The target was an antitoxin Xre/MbcA/ParS-like toxin-binding domain-containing protein from an unclassified Polaromonas: MDSQYDAKFIEDLQEAGLAPMLSPTRYISALGIDAKTLARNAGVPVSAVTKAPDAANIQRYLRNNLRVIKAAYDVSGGDLAKSLHWFRTEPLPMFGQRTAEQMVSAGQVDDVIRLIDSFHAGAAG

The starting binder was a nanobody: QVQLQESGGGLVQAGGSLRLSCAASGTPLSRYAIGWYRQAPGKQREWVAGIAIGNATFYADFVKGRFTISRDNAKNTVFLQMNSLKPEDTAVYYCNRFLLLSRGGLGPWGKGTQVTVSS

The site combined a helical patch around target Ala72, Val75 and Trp86, a loop from Glu90 to Gly96, and a helix carrying Leu115, Ser118 and Phe119. Nanobody CDR3 reached the patch and Phe119, CDR2 lay against Met94, Leu115 and Ser118, and framework Trp47 met the loop. Every structure and verdict here comes from computation, with no affinity measured.

Numbering is sequential along each chain, without an antibody scheme. Changed residues always belong to the binder, and the partners they touch to the target.

## Round 1: L99D and R103L

In CDR3, Leu99 had no steady contact, while Arg103 hydrogen-bonded to the backbone of target Ser76. The variant outperformed the start in silico by a wide margin and became the incumbent.

Leu103 packed against target Leu92, Asp99 only grazed Phe119, and binder Leu100 gained a backbone hydrogen bond to Trp86. A nonpolar side chain may suit the target loop better than arginine, though neither change was tested alone.

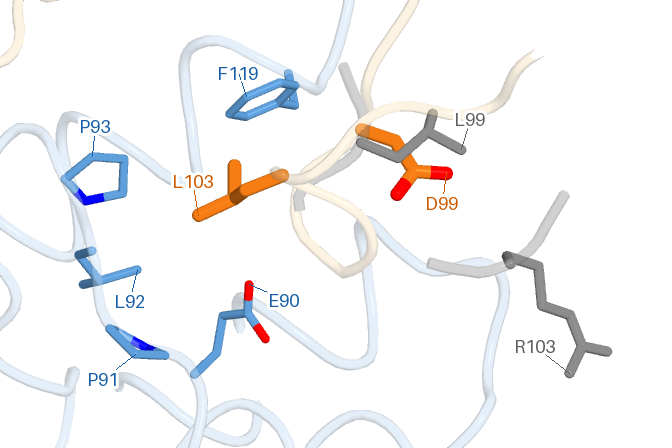
R103L and L99D near target Leu92 and Phe119, with the old binder overlaid on the new pose, old side chains gray, new ones orange and target residues blue. In every panel, a dashed line is a polar contact in that particular model; only those that persist from model to model count as bonds in the text.

## Round 2: D99N and L101I

Asp99 lay at the edge of target Phe119, and its CDR3 neighbor Leu101 rested on Ser76, Lys82 and Trp86. These changes were predicted to impair binding and were dropped.

Asn99 remained peripheral, and Ile101 lost Ser76. Isoleucine branches nearer the backbone, which may have limited its reach across the patch.

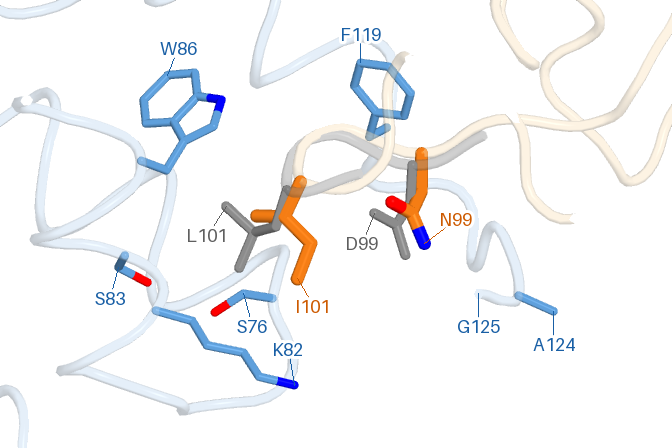
L101I and D99N with target Ser76, Lys82, Trp86 and Phe119.

## Round 3: A52F and G54S

In CDR2, Ala52 packed against target Ser118, which Gly54 only brushed. The pair was predicted to be helpful and joined the incumbent.

Phe52 spread across Leu115, Ser118 and Phe119, while Ser54 hydrogen-bonded to the backbone at Ser118 and His120. The ring probably filled space that alanine left open, and serine could engage exposed backbone at the helix end. Either or both could account for the gain.

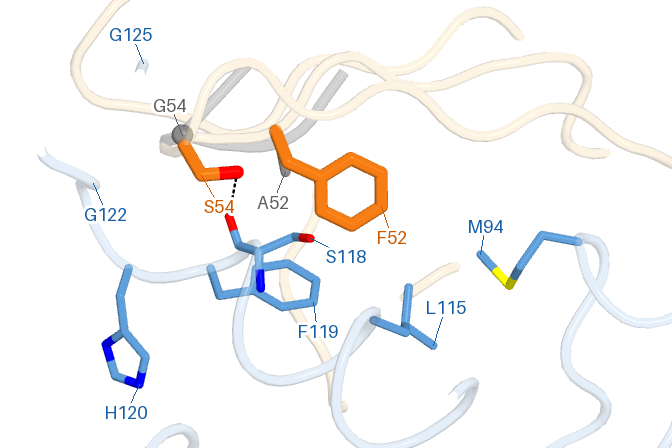
A52F and G54S beside target Leu115, Ser118, Phe119 and His120.

## Round 4: S54A and L103Y

Ser54 held those backbone bonds, while Leu103 now only skimmed target Trp86, Phe119 and the Glu90 to Pro93 stretch. The variant underperformed badly in silico and was discarded.

Tyr103 found Pro93 and Met94, but Ala54 made no steady contact. Losing the serine's hydrogen bonds is a plausible cause, although tyrosine's bulk may also have mattered.

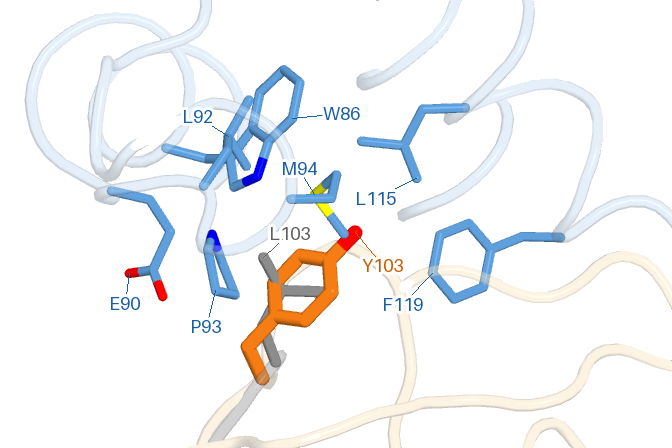
L103Y among target Trp86, Leu92, Pro93 and Met94.

## Round 5: S54Y and D99L

Ser54, bonded to target Ser118 and His120, became tyrosine, and the peripheral Asp99 returned to leucine. Predicted binding suffered, so the incumbent stayed.

Tyr54 lay against Ala121 without the hydrogen bonds, and Leu99 merely grazed Phe119. Together with round 4, this suggested that position 54 needs a side chain both small and polar.

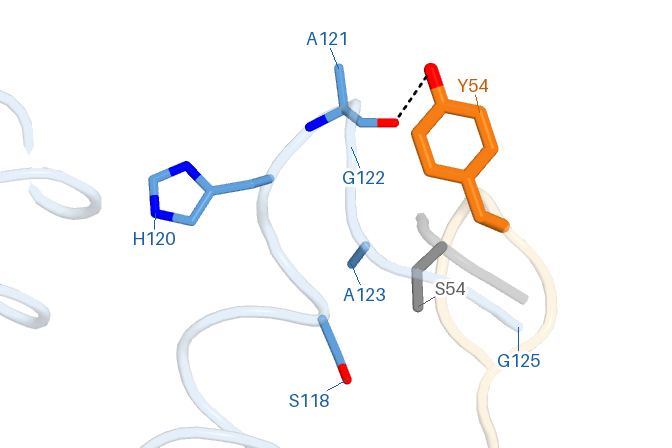
S54Y near target Ser118, His120 and Ala121.

## Round 6: N55F and L100Y

CDR2 Asn55 had no steady partner, whereas Leu100 sat among target Ala72, Val75, Trp86, Ile116 and Phe119. The combination was predicted to be very harmful and was rejected.

No reliable binding pose emerged, leaving no contacts to interpret. Tyrosine may have been too large for leucine's hydrophobic pocket, but Phe55 could not be cleared of blame.

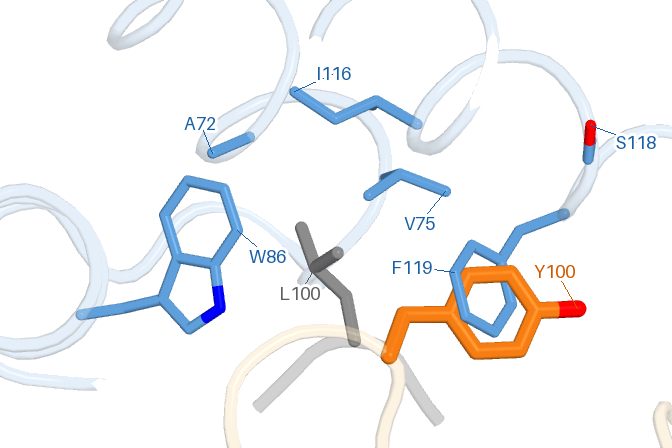
L100Y overlaid on the earlier design's pose, with target Ala72, Val75, Trp86, Ile116 and Phe119.

## Round 7: F58Y and L101F

CDR2 Phe58 touched target Met94, Arg114 and Leu115, and Leu101 touched Ser76, Lys82 and Trp86. The variant outperformed the incumbent in silico and replaced it.

Tyr58 exchanged Arg114 for Phe95. Phe101 kept leucine's partners and added Ala72 and Val75, while binder Leu103 regained Leu92. Broader nonpolar coverage probably helped, though the contribution of each ring was unresolved.

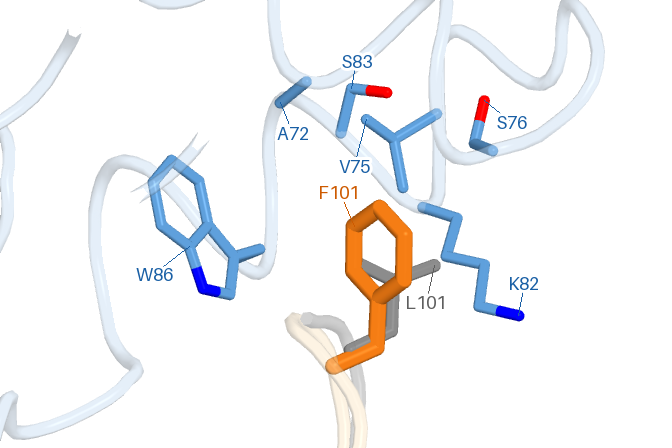
L101F against target Ala72, Val75, Ser76, Lys82 and Trp86.

## Round 8: A33R and F101L

CDR1 Ala33 rested on target Phe119, and Phe101 spanned the helical patch. Changing both was predicted to impair binding, and neither change was kept.

Leu101 gave up Ala72 and Val75. Arg33 still touched Phe119, but CDR2 lost some packing and the backbone bond between binder Ile53 and target Ser118. Crowding by arginine may have compounded the thinner coverage at 101.

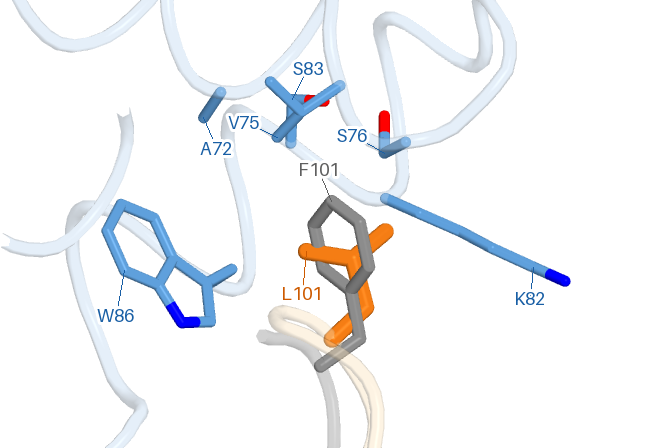
F101L with target Ala72, Val75, Ser76, Lys82 and Trp86.

## Round 9: F101P and L103R

Phe101 covered the patch around target Trp86, while Leu103 packed along Glu90, Leu92 and Pro93. In silico, this variant underperformed severely and was set aside.

The pose shifted. Pro101 retained only Trp86, and Arg103 left the loop to touch Val75 and hydrogen-bond to the Phe119 backbone. Binder Leu100 also lost Ala72 and Val75, suggesting that CDR3 had been unseated.

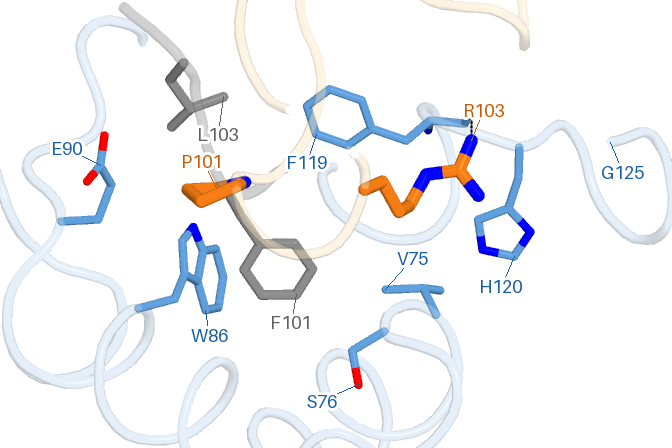
F101P and L103R with target Val75, Trp86, Glu90 and Phe119.

## Round 10: I53T and F98L

CDR2 Ile53 made a backbone bond to target Ser118 and packed against Phe119, His120 and Ala121. CDR3 Phe98 also touched Phe119. The changes were predicted to be harmless but offered no clear gain, so the incumbent remained.

Thr53 hydrogen-bonded to the Ser118 backbone and touched Gly122, while Leu98 only brushed Phe119. Both positions appeared to have some latitude.

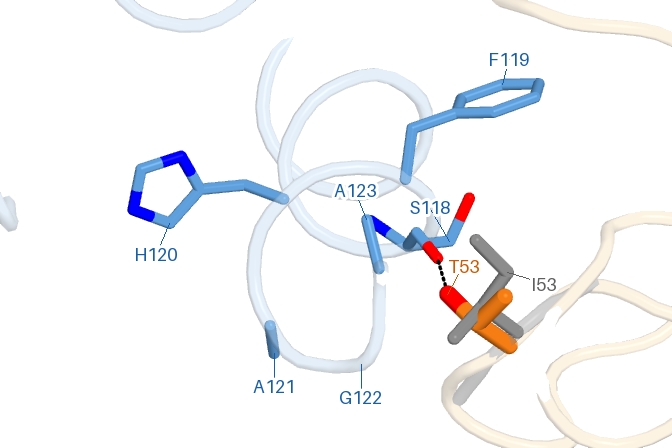
I53T alongside target Ser118, Phe119, Ala121 and Gly122.

## Round 11: Y58L and L100D

Tyr58 lay on target Met94, Phe95 and Leu115, and Leu100 filled the pocket between Trp86 and Phe119. A steep loss of predicted binding ruled this pair out.

The complex could not be modelled with confidence. Burying aspartate among nonpolar groups would be costly because it must shed water, and removing the ring at 58 may have added to the damage.

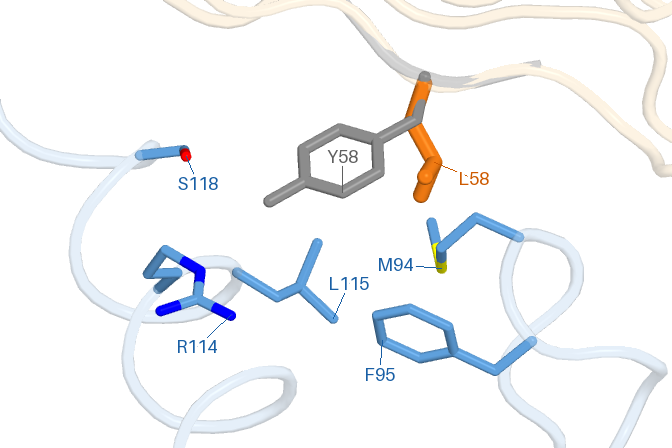
Y58L overlaid on the earlier design's pose, near target Met94, Phe95 and Leu115.

## Round 12: F98Y and L100M

Phe98 touched target Phe119, while Leu100 occupied its pocket and bonded through its backbone to Trp86. The pair was predicted to be strongly harmful and was not retained.

Both new residues kept their predecessors' contacts, and binder Phe101 lost only Ala72. The contacts did not explain so large a decline.

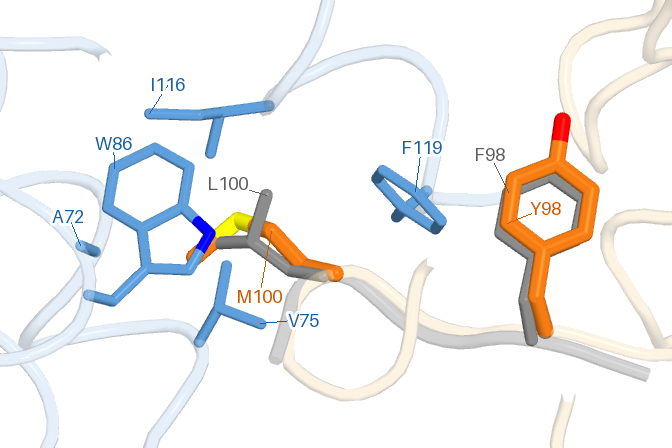
L100M and F98Y with target Ala72, Val75, Trp86, Ile116 and Phe119.

## Round 13: Y58Q and F101D

Tyr58 bridged target Met94, Phe95 and Leu115, and Phe101 lay across Ala72, Val75, Ser76, Lys82 and Trp86. The variant greatly underperformed in silico, leaving the incumbent in place.

Gln58 kept only Met94. Asp101 formed a salt bridge with Lys82 but abandoned the rest of the patch. The charge pairing apparently could not repay the packing lost at both positions.

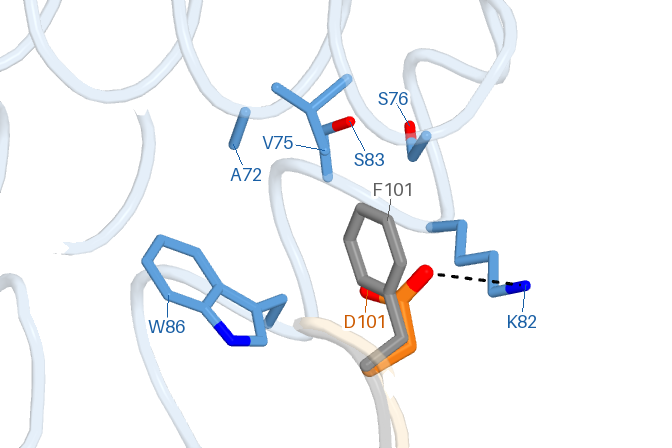
F101D near target Val75, Lys82 and Trp86.

## Round 14: I53P and L103R

Ile53 shared a backbone bond with target Ser118, and Leu103 lay along Glu90, Leu92 and Pro93. These changes were predicted to impair binding severely and were discarded.

No dependable pose was found. Proline lacks a backbone NH and restricts loop shape, so it may have disrupted CDR2. Arginine at 103 had also featured in the weaker start and in round 9.

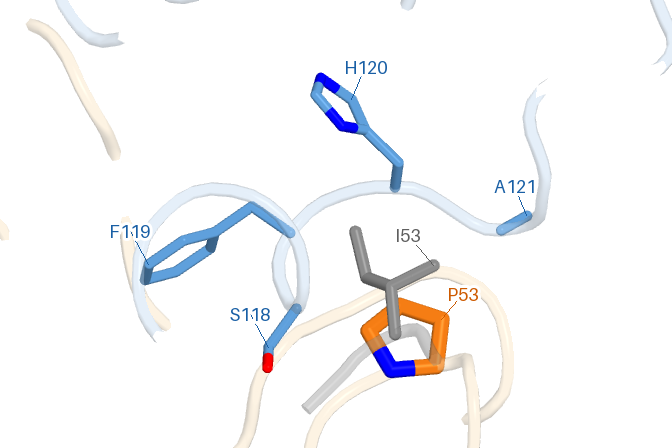
I53P overlaid on the earlier design's pose, beside target Ser118, Phe119, His120 and Ala121.

## Round 15: I53Q and F101W

Ile53 touched target Ser118 through Ala121, and Phe101 covered the helical patch. Predicted binding was essentially unchanged, and the incumbent was kept.

Trp101 preserved all of phenylalanine's partners, while Gln53 retained only Phe119. The patch seemed to accommodate either aromatic side chain.

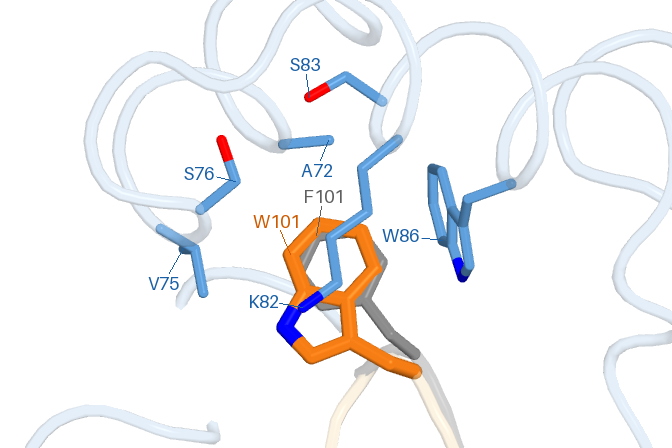
F101W against target Ala72, Val75, Ser76, Lys82 and Trp86.

## What the predictions favor

The best design came from round 7 and carried A52F, G54S, F58Y, L99D, L101F and R103L. It far outperformed the start in silico, with a confidently predicted interface: QVQLQESGGGLVQAGGSLRLSCAASGTPLSRYAIGWYRQAPGKQREWVAGIFISNATYYADFVKGRFTISRDNAKNTVFLQMNSLKPEDTAVYYCNRFDLFSLGGLGPWGKGTQVTVSS

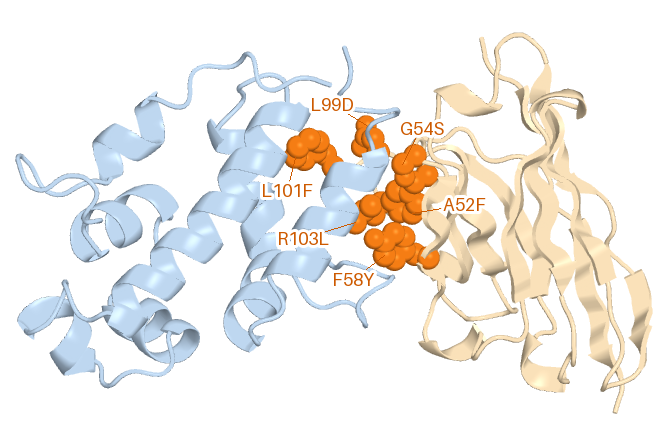
The whole final complex, with the target pale blue, the binder pale orange and side chains that differ from the start as orange spheres.

Because changes came in pairs, the preferences at single positions are inferences. In CDR3, the predictions favor leucine at 100 for the pocket between target Trp86 and Phe119, phenylalanine or tryptophan at 101 across the adjoining patch, and leucine at 103 against Leu92 and Pro93.

In CDR2, they favor aromatic rings at 52 and 58, covering target Phe119, Leu115 and Met94, and serine at 54 to bond with the backbone near Ser118. Binder Ala33, Trp47 and Phe98 supplied supporting packing, and position 53 accepted threonine or glutamine.

The predictions argue against replacing Leu100 or Ser54, putting proline at 53 or 101, using arginine at 33 or 103, and trading broad aromatic packing for a salt bridge.